# Minibinder variants against a bacterial endonuclease domain-containing protein

Target, a bacterial endonuclease domain-containing protein: MDAGRIRGTTPNIVAAARQLRQNLTPAEKILWEALKKRQLKGWKFRIQPPIESFIVDFYCPEYRLVIELDGGIHDRQVEYDAARTEKLNQLGYRVIRFRNREVMTNLSRVLQQISHTIEN

Starting binder: SSERERDQRLLARLQRKALGTHNQAVPVWERMAAAEPPSRADQAEFIRLARRYVSYHLQIRRVQERLARQQ

Co-folded model of the target and the binder:
Amino acid sequence: MDAGRIRGTTPNIVAAARQLRQNLTPAEKILWEALKKRQLKGWKFRIQPPIESFIVDFYCPEYRLVIELDGGIHDRQVEYDAARTEKLNQLGYRVIRFRNREVMTNLSRVLQQISHTIEN
Amino acid sequence: SSERERDQRLLARLQRKALGTHNQAVPVWERMAAAEPPSRADQAEFIRLARRYVSYHLQIRRVQERLARQQ
């Protein structure tokens, strides 16, 4: 159903975030199932929150860690991804990226890399 | 030690179960990718399998960490 808030003029970032959370990719669903409810070493993650002017795939506020997956809404152009990462880095966020295939085939390694990034 | 050997056997079992769950999920994912939009039944089935897959991988992580501490 087409809501009046999305009439093709200017997308509201809050409404866009809600749309994304309703239509998670398989890799996003899998990673969220592993991160939600503080399941990874007690760390709290948020799924597809607005951060600055972006909507990122996952975010850990305590460590300012942004996690991005290939095939998410932000993976349309290499140039856009590089500029996005640079901006987030300049604002003090750490960004780590995974391919969807890594999540789908080797989740334990993905979780290991997230833990290593947080714990240095 | 017998604890390390038990954990190694458990790890192998968990890895086999995770692979089996992945293999069950592949055809569901393929149906979802071919549909626009995916059916609610396939989405529910994929979530069920994803939860099982994640559970095995969380257990794998815990066993791997335990084994690393035993070295």

All structures and effects on binding described here were computed, not measured.

## Side chains facing the target's Pro26, Gln39 and Glu33

The first variant made two edits to the starting binder, Trp29 to Tyr and Leu58 to Thr. Trp29, on helix 1, had rested against the target's Pro26 and Met104, while Leu58, on helix 2, had grazed its Gln39 and Leu111. After these edits, the binder was predicted to bind more loosely. It could not be placed reliably on the target, and neither edit could be singled out as the cause.

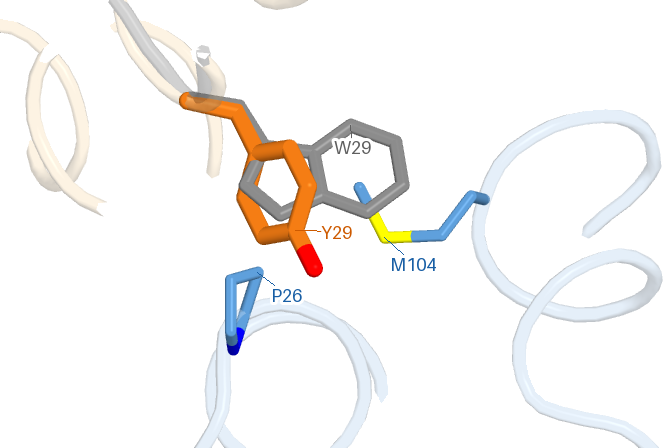
Trp29 to Tyr, overlaid on the earlier pose near the target's Pro26 and Met104, with the old side chain gray, the new one orange and target residues blue. In every panel, a dashed line is a polar contact in that particular model; some don't hold up in repeat predictions, and the text doesn't count them.

Binder Leu58 to Lys put a charge where leucine had lightly touched the target's Gln39 and Leu111. The edit was a predicted loss for binding. No dependable pose emerged, but a charged group may be a poor neighbor for the target's nonpolar Leu111.

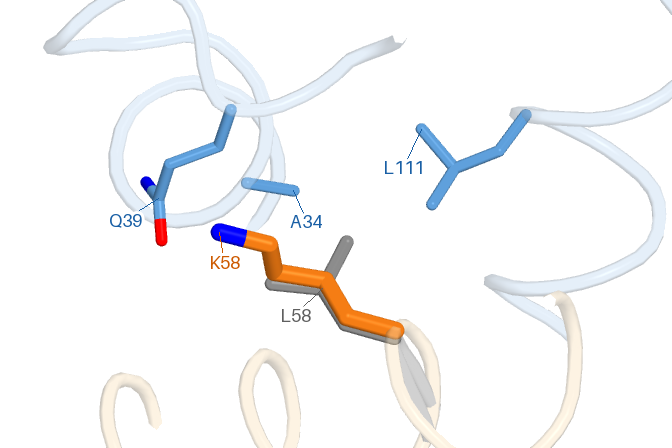
Leu58 to Lys, overlaid on the earlier pose near the target's Ala34, Gln39 and Leu111.

Binder Arg51 to Tyr replaced a residue that lay against the target's Glu33 and formed a salt bridge with it, close to the like-charged target Lys36. In a word, the prediction was worse. The binding geometry was uncertain, though losing the positive partner for the glutamate was a plausible cause.

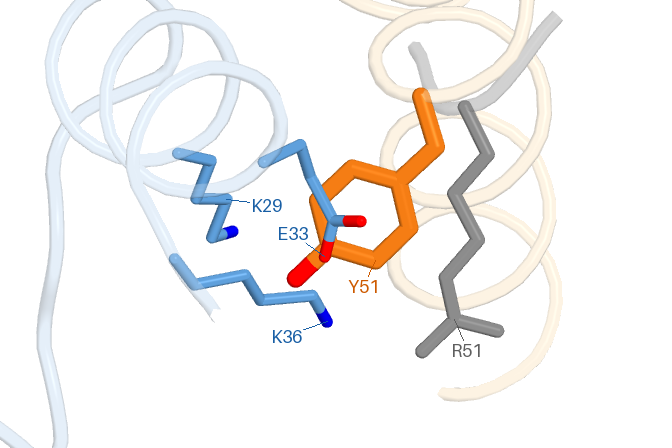
Arg51 to Tyr, overlaid on the earlier pose near the target's Lys29, Glu33 and Lys36.

## Helix 2 along the target's Met104 to Ser108

Tyr53 to Thr and His57 to Ile were made together in the binder. Tyr53 had nestled against the target's Ile30, Met104 and Leu107 and hydrogen-bonded to the Met104 backbone. His57 had contacted the target's Leu107 and Ser108, hydrogen-bonding to the serine's side chain and backbone. With this pair, the modelled binder ended up binding worse and had no well-defined pose. Both edits gave up a ring capable of hydrogen bonding, but their effects could not be separated.

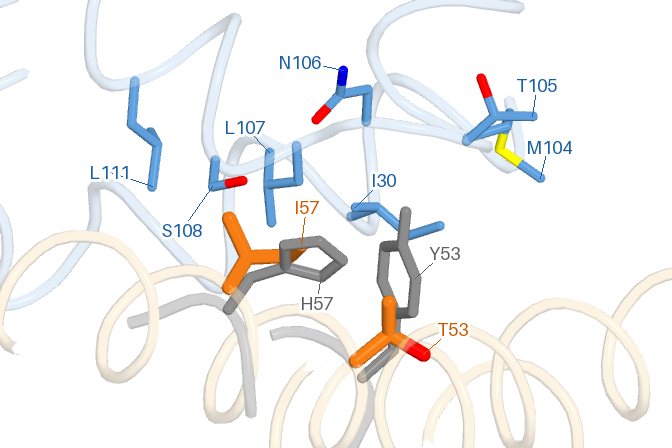
Tyr53 to Thr and His57 to Ile, overlaid on the earlier pose near the target's Ile30, Met104, Leu107 and Ser108.

Binder Tyr53 to Val changed only the tyrosine that met the target's Ile30, Met104 and Leu107. With valine installed, the design was expected to be an inferior binder. Its placement was unreliable. Valine is hydrophobic, but it probably fell short of these residues, and it has no hydroxyl to offer the target's backbone.

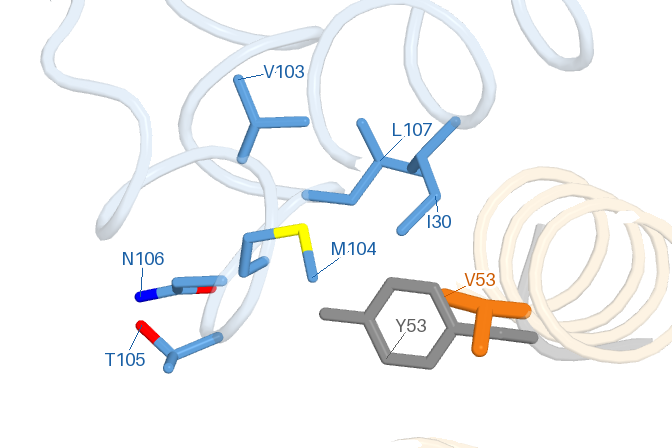
Tyr53 to Val, overlaid on the earlier pose near the target's Ile30 and Val103 through Leu107.

Binder Gln64 to Met altered a residue that only brushed the target's Ser108. Predicted affinity stayed about the same, so the starting design remained the current lead. Methionine skimmed the target's Ser108 and Gln112, while binder Arg61 lost its packing against that serine. The position seemed too peripheral for a more hydrophobic side chain to add much.

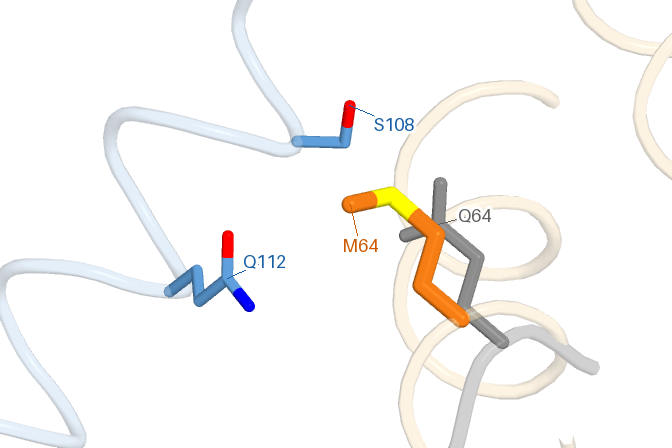
Gln64 to Met beside the target's Ser108 and Gln112.

## Around the target's Pro26 to Glu33 helix

Binder Trp29 to Val shrank the large aromatic residue that lay against the target's Pro26 and Met104. After this edit, the binder was predicted to bind far more tightly, and it became the current lead. Val29 kept only the contact with the target's Pro26. Less contact does not itself explain a gain, but the bulky indole may have kept the rest of the binder from seating well.

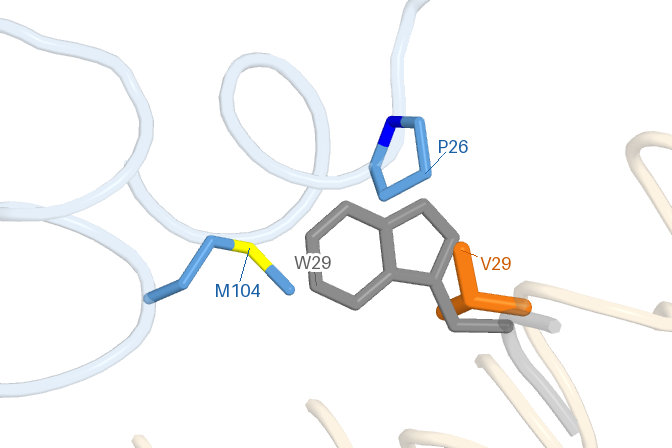
Trp29 to Val beside the target's Pro26 and Met104.

On the Val29 binder, Arg51 to Glu was combined with Glu65 to Phe. Arg51 had paired with the target's Glu33, whereas Glu65 had scarcely reached its Lys41. Together, the edits were a large predicted loss for binding, with no trustworthy pose. Repulsion between binder Glu51 and the target's Glu33 would fit the earlier result for tyrosine at this position, although Phe65 may also have contributed.

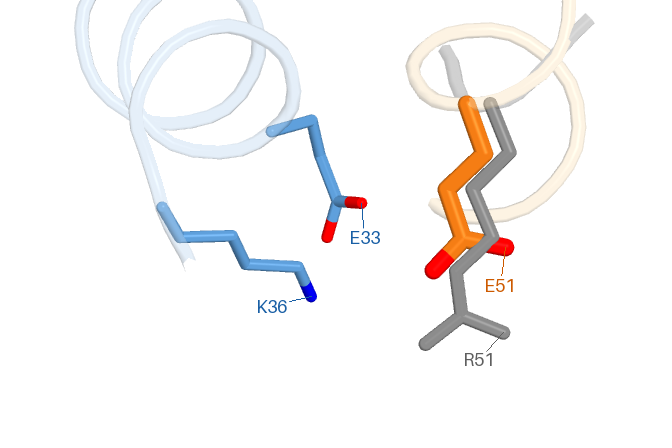
Arg51 to Glu, overlaid on the earlier pose near the target's Glu33 and Lys36.

Binder Tyr53 to Met came next. In the current lead, the tyrosine touched the target's Ile30, Met104, Thr105 and Leu107 and hydrogen-bonded to its backbone from Val103 through Asn106. Put briefly, the computed outcome was far worse. No binding mode could be assigned with confidence. Methionine has more reach than valine, so the result suggested that the site needed the rigid ring, its hydroxyl or both.

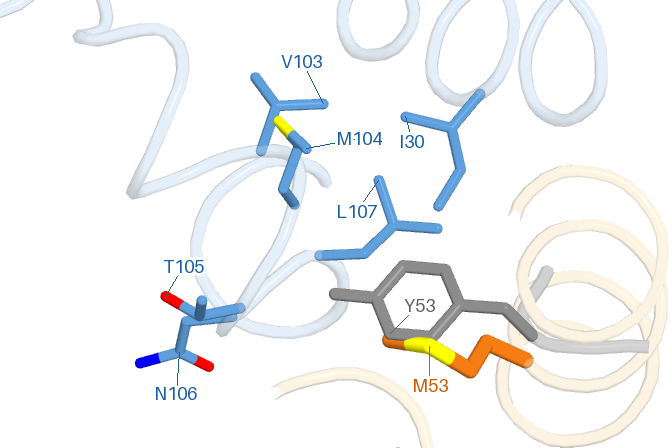
Tyr53 to Met beside the target's Ile30 and Val103 through Leu107.

Binder Phe46 to Tyr added a hydroxyl to a ring seated on the target's Pro26, Lys29 and Ile30. This binder ended up binding worse in the prediction. Tyrosine retained those contacts and added a hydrogen bond to the backbone of the target's Pro26, so the contacts did not explain the loss. Stripping water from the hydroxyl may have cost more than the bond returned.

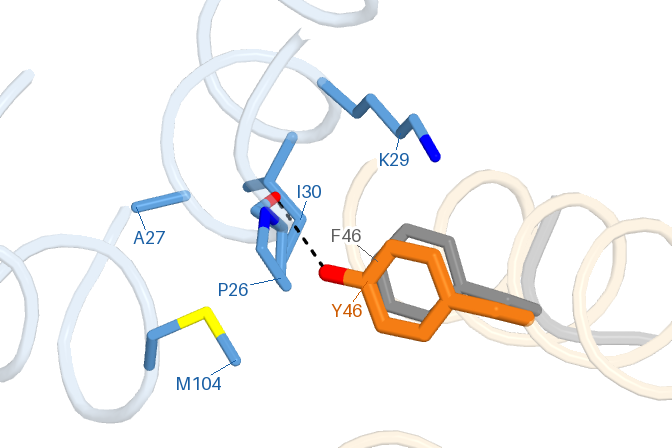
Phe46 to Tyr beside the target's Pro26, Lys29 and Ile30.

Binder Ile47 to Leu moved the branch point of a side chain in faint contact with the target's Lys29. With leucine installed, the design was predicted to be a superior binder and became the current lead. Leu47 just grazed the target's Glu33, which hardly accounted for the gain. Leucine suits helices better than beta-branched isoleucine and may have steadied helix 2.

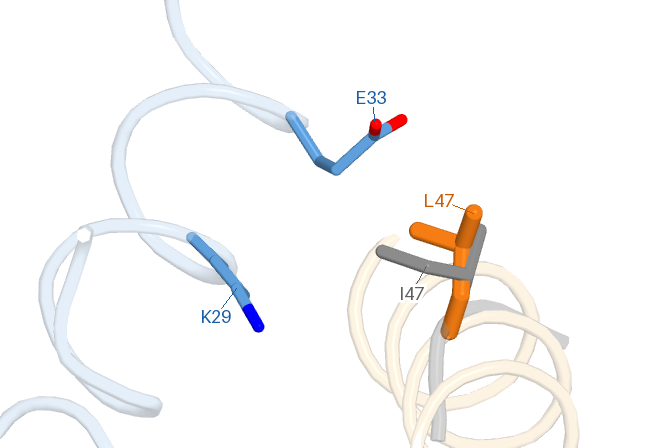
Ile47 to Leu beside the target's Lys29 and Glu33.

In the binder carrying Val29 and Leu47, Arg51 to Lys exchanged the residue that was salt-bridged to the target's Glu33 and near its Lys36. Predicted affinity was essentially unchanged, and arginine was retained. Lysine lay against the glutamate with neither the salt bridge nor the close like charge. A long, positive side chain appeared to be enough here.

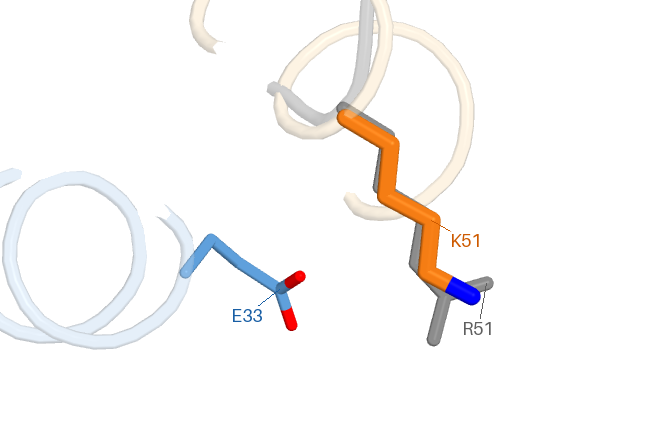
Arg51 to Lys beside the target's Glu33.

## Helix 2 from the target's Gln39 to Lys41 loop across to Pro26

Gln8 to Leu and Arg61 to Phe entered the binder together. Gln8 had made no lasting contact with the target. Arg61 had leaned on the target's Ser108 and Leu111 and hydrogen-bonded to its Ser115, but sat near its positively charged Lys41. After both edits, the binder was predicted to bind much more tightly, and it became the current lead.

Leu8 still had no regular partner, while Phe61 fitted against the target's Leu40, Lys41, Leu111, Gln112 and Ser115. Binder Leu58 now settled onto the target's Gln39 and Leu111, and binder Glu65 onto its Lys41. The ring plausibly relieved repulsion and covered nonpolar surface, though no variant separated its effect from that of Leu8.

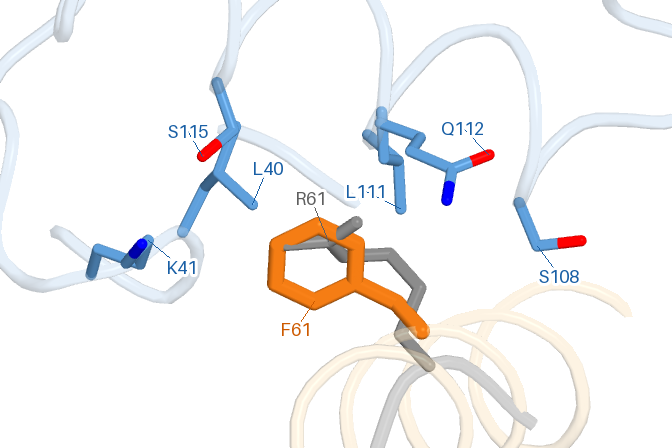
Arg61 to Phe beside the target's Leu40, Lys41, Leu111, Gln112 and Ser115.

Binder Val54 to Ala trimmed a residue tucked among the target's Ile30, Glu33, Ala34 and Leu107. The edit was a non-event for predicted binding and was not carried forward. Alanine reached only the target's Glu33 and Ala34, and binder Tyr53 lost its hydrogen bond to the target's Leu107 backbone. New contacts may have compensated: binder Leu58 met the target's Ala34, and binder Arg62 hydrogen-bonded to the target's Gln39 backbone.

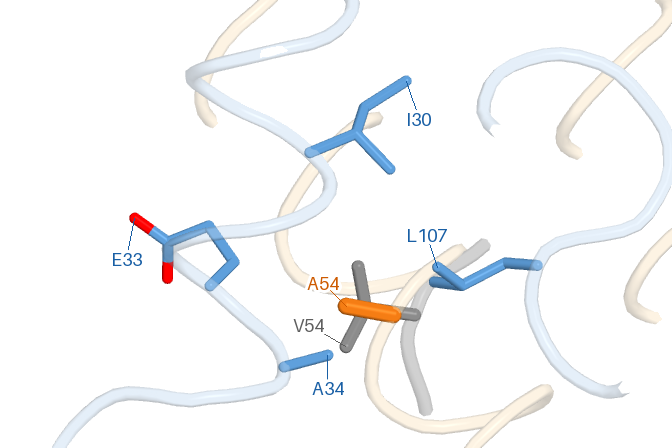
Val54 to Ala beside the target's Ile30, Glu33, Ala34 and Leu107.

Binder Phe46 to Val replaced the ring covering the target's Pro26, Lys29 and Ile30. In a word, modelled binding was worse. Valine made no consistent contact with the target, probably because it was too short to span the gap.

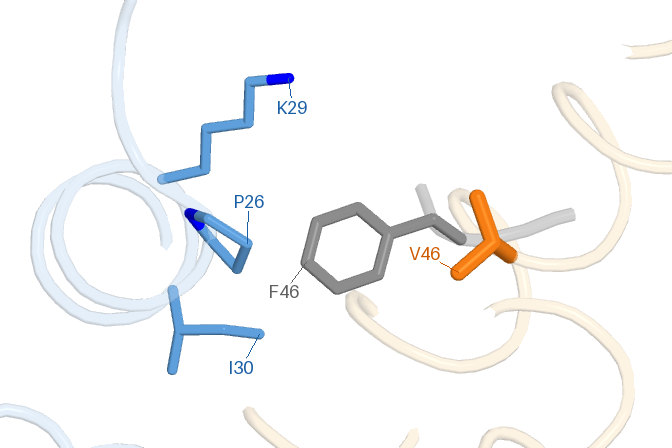
Phe46 to Val beside the target's Pro26, Lys29 and Ile30.

## The target's backbone at Met104 and Gln39, and the surface between

The next variant paired binder His22 to Ile with Tyr53 to Val. His22 had hydrogen-bonded to the target's Met104 backbone. Tyr53 had pressed against the target's Ile30, Met104 and Leu107 and bonded to its backbone from Val103 through Leu107. With both edits, the modelled binder ended up binding far worse.

Ile22 only brushed the target's Met104, and Val53 had no stable contact. Binder Leu47 gained packing on the target's Glu33, but binder His57 lost a hydrogen bond to the target's Ser108, and binder Leu58 and Glu65 lost packing on the target's Leu111 and Lys41, respectively. The earlier single edits pointed to Tyr53 as a likely cause, leaving the share of His22 unknown.

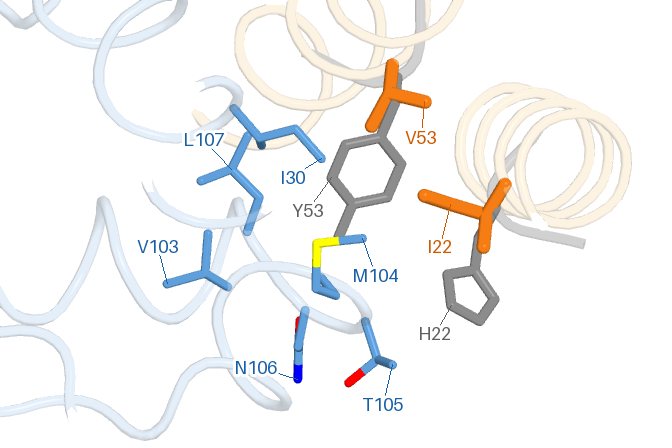
Tyr53 to Val and His22 to Ile beside the target's Ile30 and Val103 through Leu107.

Binder Arg62 to Tyr changed a residue at the fringe of the target's Gln39. With tyrosine installed, the design was expected to be a roughly equivalent binder, and the current lead stood. Tyr62 hydrogen-bonded to the backbone of the target's Gln39 and Lys41 and lay along that lysine, which binder Glu65 no longer packed against. Binder Arg51 was also no longer close to the target's Lys36. The gains and losses may have cancelled.

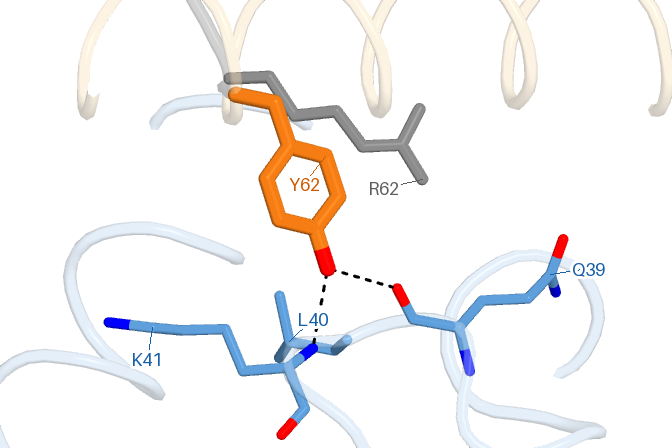
Arg62 to Tyr beside the target's Gln39, Leu40 and Lys41.

Binder Val54 to Glu placed an acid where valine had contacted the target's Ile30, Glu33, Ala34 and Leu107. Predicted affinity went down sharply, and no reliable pose was found. Since alanine had been tolerated, the likely trouble was a longer, charged side chain in a mostly nonpolar space next to the target's own glutamate.

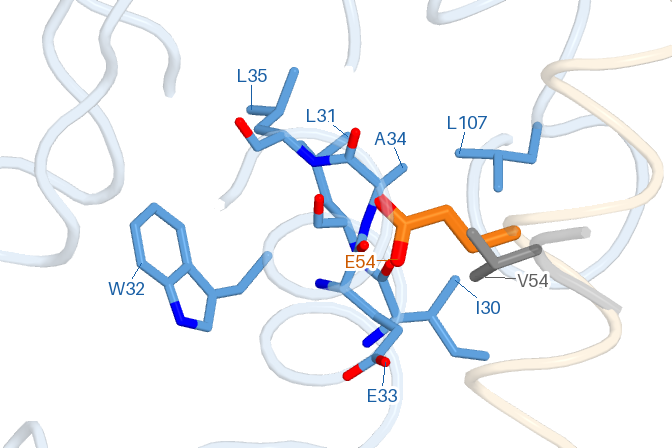
Val54 to Glu, overlaid on the earlier pose near the target's Ile30, Glu33, Ala34 and Leu107.

## The whole interface

The best design overall carried Gln8 to Leu, Trp29 to Val, Ile47 to Leu and Arg61 to Phe. It had a confidently modelled interface and was predicted to bind far better than the start.

Final binder: SSERERDLRLLARLQRKALGTHNQAVPVVERMAAAEPPSRADQAEFLRLARRYVSYHLQIFRVQERLARQQ

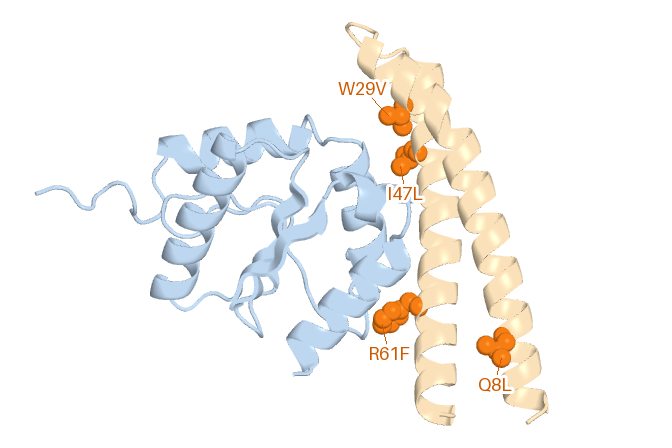
The final complex, with the target pale blue, the binder pale orange and side chains that differ from the start as orange spheres.

The predictions favored an interface carried by aromatic residues on binder helix 2. Tyr53 combined nonpolar packing with hydrogen bonds to the target's backbone around Met104, Phe46 covered the target's Pro26 and Ile30, and Phe61, introduced alongside Leu8, met the target's Leu40 and Leu111. Binder His57 bonded to the target's Ser108 but was never edited alone.

Elsewhere on the binder, the predictions favored valine over tryptophan at 29, leucine at 47 and 58, a positive residue at 51 and a small nonpolar one at 54. The edits at 62 and 64 made little difference. The predictions argued against replacing Tyr53, shrinking Phe46 or giving it a hydroxyl, removing the positive charge at 51, and placing glutamate at 54 or lysine at 58.